Side-chain substitutions in a minibinder against a cell-wall binding lipoprotein

The starting design was a 67-residue minibinder, two helices joined by a long loop, lying against a largely helical site on a cell-wall binding lipoprotein from Bacillales. All structures and effects on binding were computed with a model, not measured.

Target sequence: MKKRFAGTALAAAMLLSACSFGASAEDRLSDAIGTIQEKEQPFLEAQEKMASLEKEEFGKFNEMMELTQEDREELSALAGEAGESADERLSLLEEGKEALDKAEKELSGLDEIGKDEEASVKEAVGKLKQSMSDRYAAHEEFSEVYEKTTGLQKELYNLATDEAADFQAIQQKVEAVNDGNAEVTAAADAFNEATEAVNEQKKAAYSAIGDTEEN

Starting design: MTEEEKLKELAEEMIDAFLPRPRLRSLPTSPEESRKMSEEYLKEQEEAKKEAKEIVKKIVKKLKEKL

This is the structural model for those sequences.
């Protein structure tokens, strides 16, 4: 029993050391990416809640547009609900920004992977890290236009209850919201393009590690 | 411009103002997850466009009844 355990432990330790050099880089990369993805989870949850609130606010605003000034209590209640929903969306946006800030702090874990590797692996992991940083910068741009556009939506909700507001004032505010939403959509598309770029660089980093193992 | 024409123009602009936005994607763990998210987004967009068009029709009809 002792001889079998001693022989097995020695062989396993030697095999793990030999495989650990290449597999350790692959395992460390996978662990670093997994940590980043886990830190992003509150951002994903916030995005789903924001999308649901956006849909509900569309319904509330359309109900407001069907009311008359004779329905002042219902009009005011819907405007208040829509405004509270917009504020909740801004709070959720901030929660998502905080989650991505925490995820961005984990990018330094990628520096450890490139330290003791061949130049090709260090370069590929460096490009991966840069693509992740670019993606978080794209989220900052998204957050800016999202906050601006949500502010315009709140102004529109208030304008719909304003007895002094004429039709042209409402139309101009809707147009401003539309322009803001186009900016939000473009920023969202840019963020998602950056996400695909990260996925491409992730594949390249794993491929670079695999190539060094074969040599 | 008539009040009906102004309201119709406003209602048509609302379709764009409140269409669902692309959801921001996490780092996907697989191509299957990425495809599923894209399919869900396209489905949500189409449903929102359909709903918005029905609301525009209701608003225009209500305005015509007042005229």
């Amino acid at each position: 029993m002792k001889k079998r355990f001693a022989g097995t432990a020695l062989a396993a330790a030697m095999l793990l050391s030999a495989c650990s050099f290449g597999a350790s880089a692959e395992d460390r990369l996978s662990d670093a990416i997994g940590t980043i993805q886990e830190k992003e989870q509150p951002f994903l949850e916030a995005q789903e809640k924001m999308a649901s609130l956006e849909k509900e606010e569309f319904g509330k605003f359309n109900e407001m547009m069907e009311l008359t000034q004779e329905d002042r209590e219902e009009l005011s209640a819907l405007a208040g609900e829509a405004g509270e929903s917009a504020d909740e969306r801004l709070s959720l946006l901030e929660e998502g920004k905080e989650a991505l800030d925490k995820a961005e702090k984990e990018l330094s874990g990628l520096d450890e992977i490139g330290k003791d590797e061949e130049a090709s692996v260090k370069e590929a992991v460096g490009k991966l890290k840069q693509s992740m940083s670019d993606r978080y910068a794209a989220h900052e741009e998204f957050s800016e236009v999202y906050e601006k556009t949500t502010g315009l939506q709140k102004e529109l909700y208030n304008l719909a209850t304003d007895e002094a507001a004429d039709f042209q004032a409402i139309q101009q505010k809707v147009e401003a919201v539309n322009d803001g939403n186009a900016e939000v959509t473009a920023a969202a598309d840019a963020f998602n393009e950056a996400t695909e770029a990260v996925n491409e660089q992730k594949k390249a980093a794993y491929s670079a590690i695999g190539d060094t193992e074969e040599n | 411009m008539t009040e009906e024409e102004k309201l119709k123009e406003l209602a048509e602009e609302m379709i764009d103002a409140f269409l669902p936005r692309p959801r921001l994607r996490s780092l996907p763990t697989s191509p299957e997850e990425s495809r599923k998210m894209s399919e869900e987004y396209l489905k949500e967009q189409e449903e929102a466009k359909k709903e918005a068009k029905e609301i525009v029709k209701k608003i225009v009809k209500k305005l015509k009844e007042k005229l």

The binder's first helix laid L10, M14 and F18 across a hydrophobic patch that included target F58, F61 and F167. Its loop ran along the target's helices, placing R21 beside target E54 and L24 among target F43, F142 and F191. Its second helix made scattered contacts. Each design below was made from the working design, meaning the best so far, and every substitution was in the binder.

The first design combined L to Y at position 10 with F to M at position 18. The leucine had touched target F167, I170 and Q171, and the phenylalanine target F58, F61 and L156. With both substitutions made, binding was predicted to be essentially untouched. Y10 kept only target F167, while M18 traded target L156 for E57, Q153 and Y157, so losses and gains may have balanced. Neither was kept.

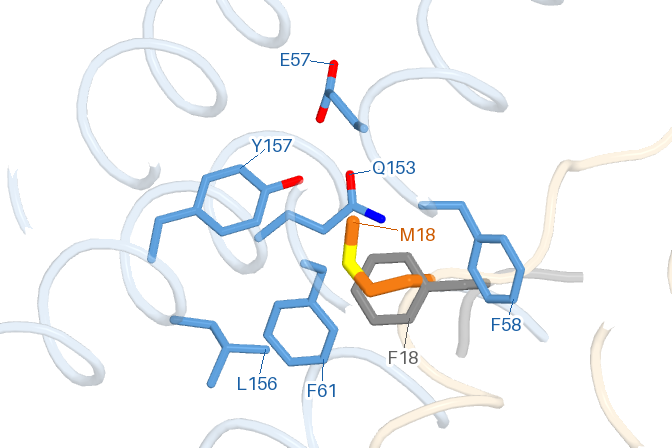
F to M at position 18 near target F58, F61 and Y157, with the old side chain gray, the new one orange and target residues blue. The close-ups each come from a single predicted structure, whose polar contacts are dashed; the text goes by what most predictions agree on, which may be fewer bonds.

A to S at position 17 altered a first-helix residue that rested on target V177 and hydrogen-bonded through its backbone to target N178 and N181. Relative to the working design, predicted binding was about the same, and alanine stayed. Serine added a hydrogen bond to target N178 but lost V177, apparently an even exchange.

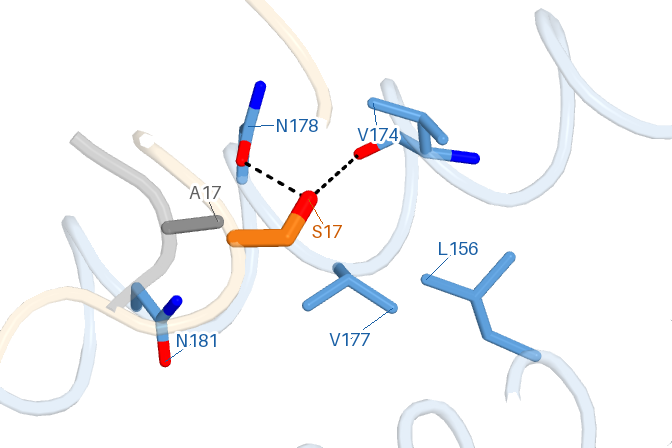
A to S at position 17, with target V177, N178 and N181.

Next, F to W at position 18 came with L to W at position 24. Binder F18 had lain against target F58, F61 and L156, and binder L24 against target F43, Q47, F142, A188 and F191. Predicted affinity was severely compromised, and the pair was dropped. The binder could not be placed reliably. The larger rings may have crowded either site or both.

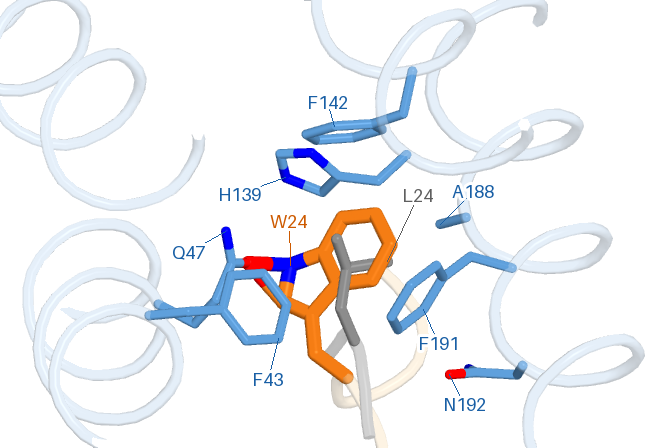
L to W at position 24, with target F43, F142 and F191.

L to Y at position 24 changed only the leucine in that aromatic pocket. Against the working design, this variant lost on predicted affinity and was discarded. No trustworthy bound structure emerged, but a rigid ring with a polar hydroxyl plausibly fitted less well than compact, nonpolar leucine.

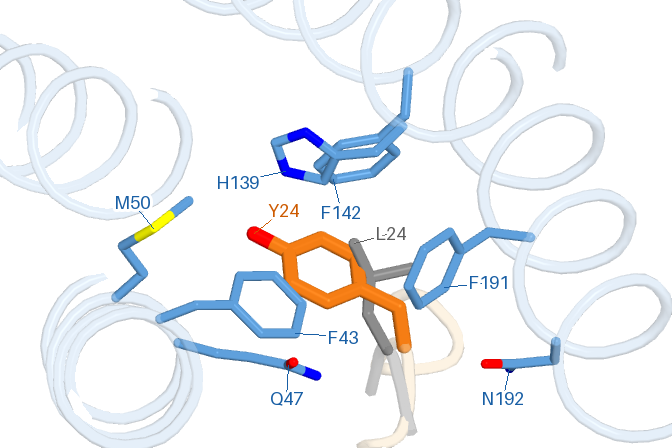
L to Y at position 24, with target F43, H139, F142 and F191.

S to R at position 34 replaced a second-helix serine that hydrogen-bonded to target E196. The modelled interaction kept roughly the strength of the working design. Arginine lay along the same glutamate and formed a salt bridge, perhaps gaining too little to offset the cost of ordering a long side chain. Serine remained.

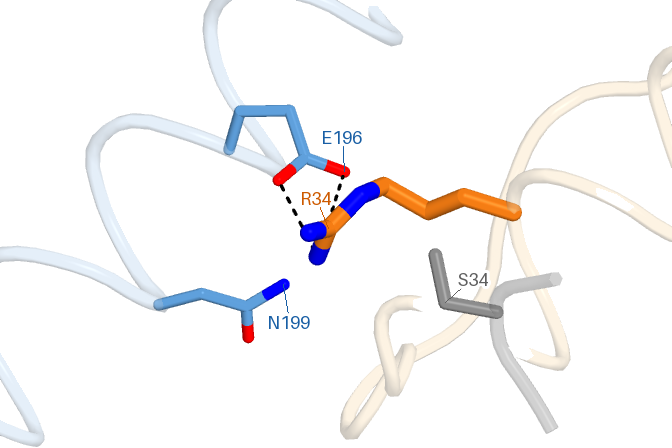
S to R at position 34, with target E196 and N199.

P to V at position 22 was paired with L to E at position 24. The loop proline had touched target T185 and A188, beside the leucine's aromatic pocket. The pair was predicted to impair binding greatly and was rejected. There was no dependable structure to inspect, though burying a charge among phenylalanines would be costly, and losing proline could have loosened the loop.

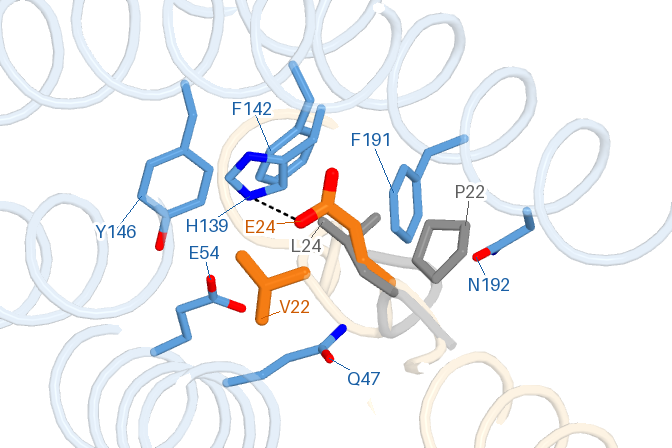
P to V at position 22 and L to E at position 24, with target Q47, F142, Y146 and F191.

A to G at position 52 removed a methyl group from a second-helix residue with no consistent target contact. With this substitution made, binding was expected to be greatly improved, and the variant became the working design. Glycine only grazed target F58. Elsewhere, binder A17 and R21 gained backbone hydrogen bonds to target Q153 and E54 respectively, while salt bridges to target E54 and E196 disappeared. The binder may have settled differently, although the local contacts did not explain so large a gain.

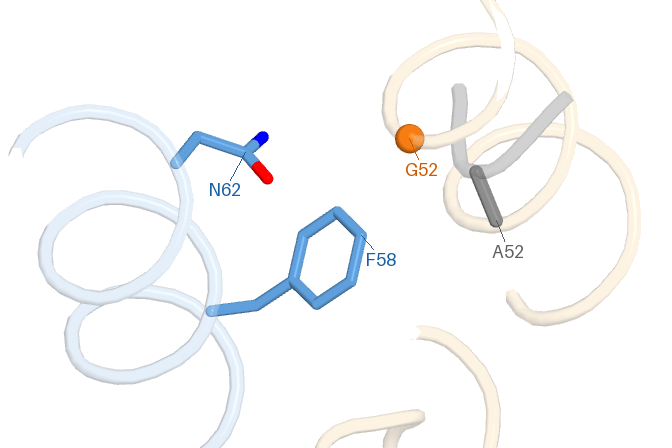
A to G at position 52, with target F58 and N62.

I to S at position 15 changed a first-helix residue that now leaned on target F58. Relative to the working design, the variant was predicted to bind far worse, so isoleucine stayed. Serine merely brushed target F58 and M65, and was probably too small and polar to cover that hydrophobic surface.

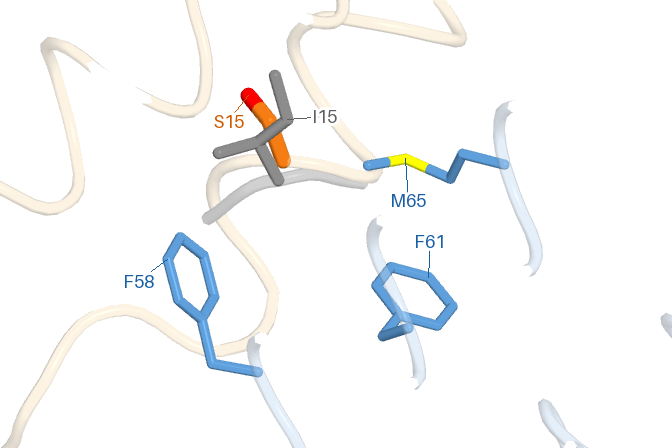
I to S at position 15, with target F58, F61 and M65.

M to F at position 14 replaced the neighbouring methionine, which touched target F61, I170 and V174. Computed affinity fell sharply, and methionine was retained. The ring kept those partners and added target F167, but binder R25 lost target T195 and binder L63 lost target I170. A rigid ring may have won its extra contact by displacing other parts of the binder.

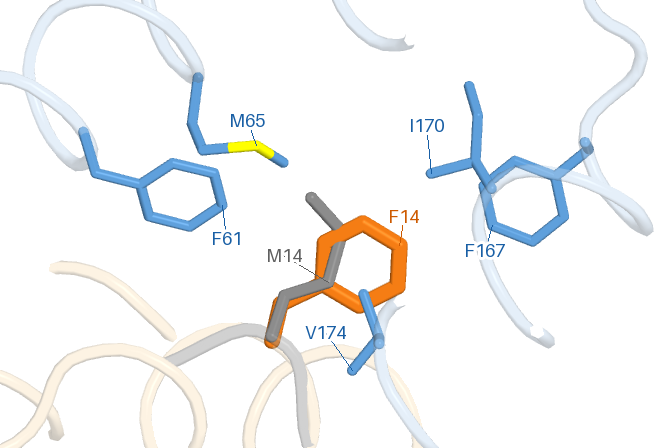
M to F at position 14, with target F61, F167, I170 and V174.

E to Q at position 13 accompanied L to K at position 19. The first-helix glutamate had sat near the like charge of target E175, its backbone bonded to target N178, while the loop leucine skimmed target F58. Against the working design, the pair lost heavily on predicted affinity and was set aside. The repulsion vanished and both other contacts survived, but binder R21, R25 and I55 lost target T149, T195 and M65 respectively. The local contacts offered no clear cause.

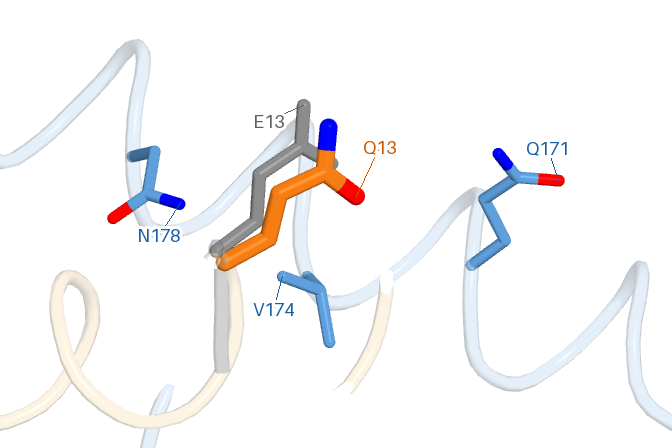
E to Q at position 13, with target Q171, V174 and N178.

E to F at position 65 changed a residue late in the second helix that scarcely reached target Q69. The modelled interaction lost much strength against the working design, and glutamate stayed. Phenylalanine found no stable partner, and the helix shed contacts with target F61, M65 and E66. An unpartnered hydrophobic ring may have disturbed how the helix sat.

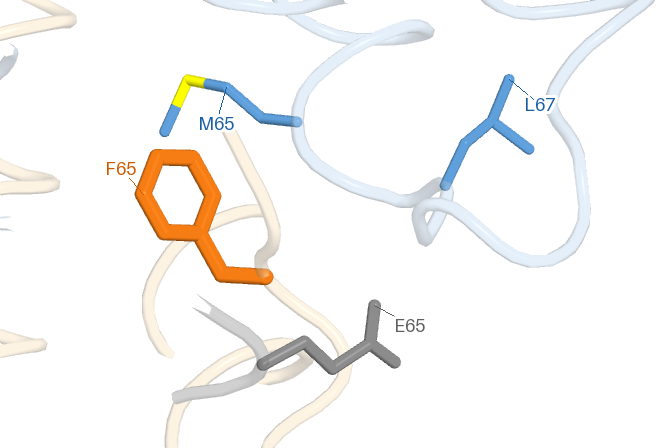
E to F at position 65, with the old binder laid onto the new pose beside target M65 and L67.

L to Q at position 67 altered the binder's terminal residue, which rested against target F167. The substitution was predicted to impair binding and was not kept. Glutamine made no lasting target contact, suggesting that leucine had helped tether this end to the aromatic ring.

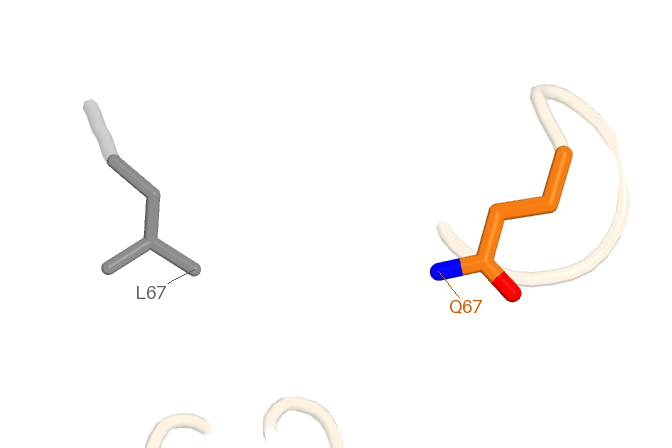
L to Q at position 67, with the old binder laid onto the new pose and no target residue near enough to draw.

D to Q at position 16 replaced a first-helix aspartate in light contact with target N178 and N181. With this change made, binding was expected to remain much the same. Glutamine lay more fully against target N178, but this peripheral polar contact seemed to add little, and aspartate remained.

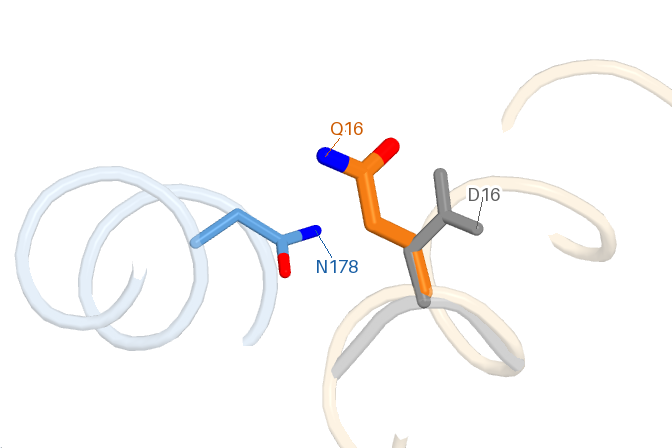
D to Q at position 16, with target N178.

I to L at position 15 was combined with L to Q at position 24. The isoleucine had touched target F58, and the leucine had filled the aromatic pocket. Relative to the working design, predicted binding was far worse, and both were dropped. Binder L15 still met target F58, whereas Q24 stayed among the phenylalanines but lost packing against target Q47 and A188. A polar amide in that pocket was the likelier cause, though neither substitution was tested alone.

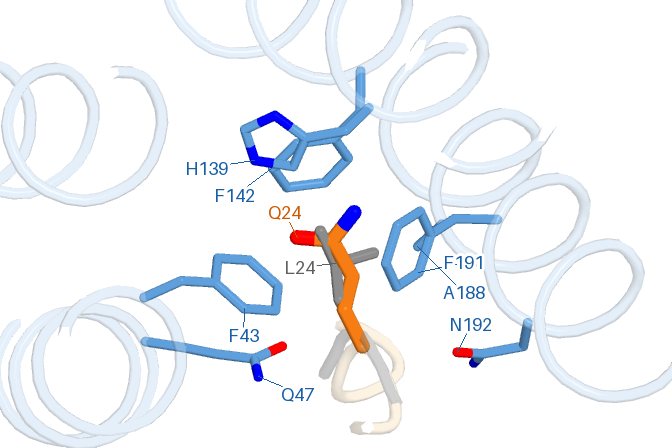
L to Q at position 24, with target F43, Q47, F142, A188 and F191.

F to I at position 18 came with P to K at position 31. The phenylalanine had touched target F58, F61, L156 and Y157, while the proline, early in the second helix, had no regular partner. Predicted affinity improved, and both substitutions joined G52 in the working design. I18 kept the target's aromatic residues but lost L156, and K31 reached target E196. A compact branched side chain may have suited the patch, or lysine the acidic neighbour, but the credit could not be divided.

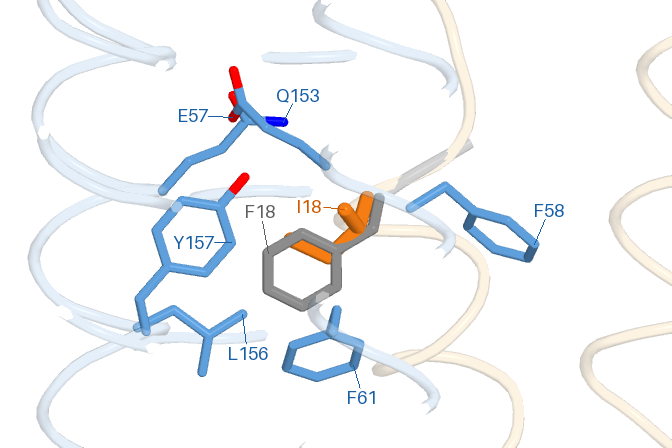
F to I at position 18, with target F58, F61, L156 and Y157.

R to H at position 21 was paired with S to K at position 38. The arginine had lain along target E54, Y146, T149 and V184 and hydrogen-bonded to T150 and Q153, while the second-helix serine had no steady partner. Against the working design, the variant lost on predicted affinity and was discarded. K38 also found no partner. H21 gained target N181 and escaped the like charge of R89, but lost T149, T150 and Q153, probably for lack of reach.

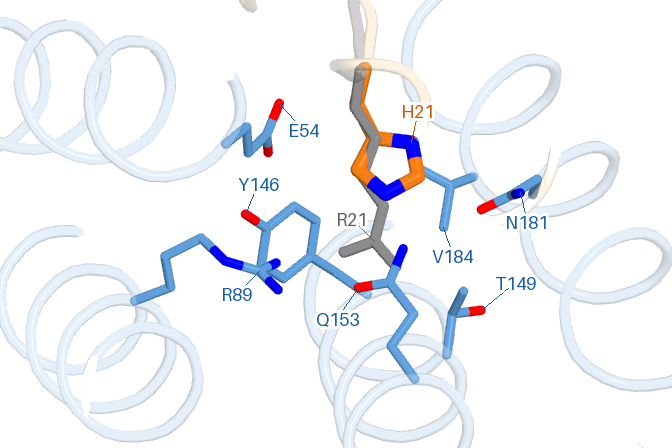
R to H at position 21, with target E54, R89, Y146, T149 and Q153.

A to Q at position 17 accompanied S to I at position 26. The alanine had touched target V177, its backbone bonded to target Q153, N178 and N181, and the loop serine had touched target F43 and L44. The computed interaction was far weaker than the working design's, and neither was kept. I26 held the same partners, but Q17 lost the bonds to target Q153 and N178. Neighbouring hydrophobic contacts also went, suggesting that glutamine pushed the first helix outward.

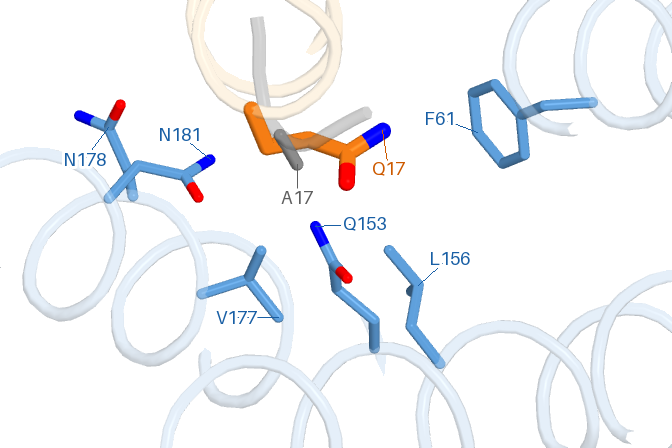
A to Q at position 17, with target Q153, V177, N178 and N181.

I to V at position 15 was combined with R to H at position 21, changing the isoleucine on target F58 and the arginine bonded to target T150 and Q153. The pair was predicted to impair binding and was rejected. Valine kept target F58, while histidine again lost those hydrogen bonds. The repeated loss pointed toward histidine without isolating it.

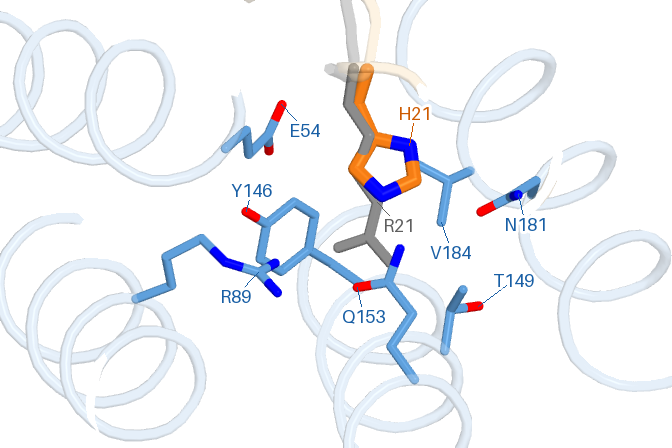
R to H at position 21, with target E54, Y146, N181 and V184.

The best design overall carried A to G at position 52, F to I at position 18 and P to K at position 31. Its interface was modelled confidently, and it was predicted to bind far better than the start.

Final design: MTEEEKLKELAEEMIDAILPRPRLRSLPTSKEESRKMSEEYLKEQEEAKKEGKEIVKKIVKKLKEKL

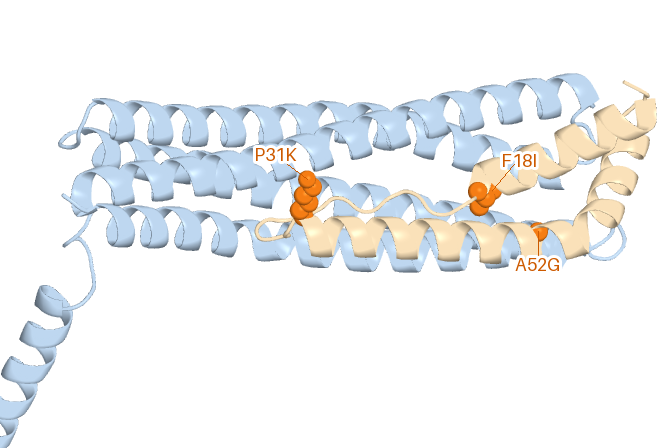
The whole final complex, with the target pale blue, the binder pale orange and side chains that differ from the start as orange spheres.

The predictions favored a binder whose loop and first helix fitted closely against this target. In the loop, they favored leucine at position 24 for the pocket of target F43, F142 and F191, and a long hydrogen-bonding arginine at position 21. On the first helix, they favored flexible methionine at position 14, isoleucines at positions 15 and 18 against target F58, and a small residue at position 17 that let the backbone reach the target's amides. Beyond these, glycine at position 52 gave the clearest gain, lysine at position 31 belonged to a favorable pair, and leucine at position 67 covered target F167.

The predictions disfavored designs with aromatic or polar residues at position 24, polar replacements at positions 15 and 67, or phenylalanine at positions 14 and 65. An extra hydrogen bond, salt bridge or ring contact was not enough in itself, and preserving the fit of the whole binder appeared to matter more.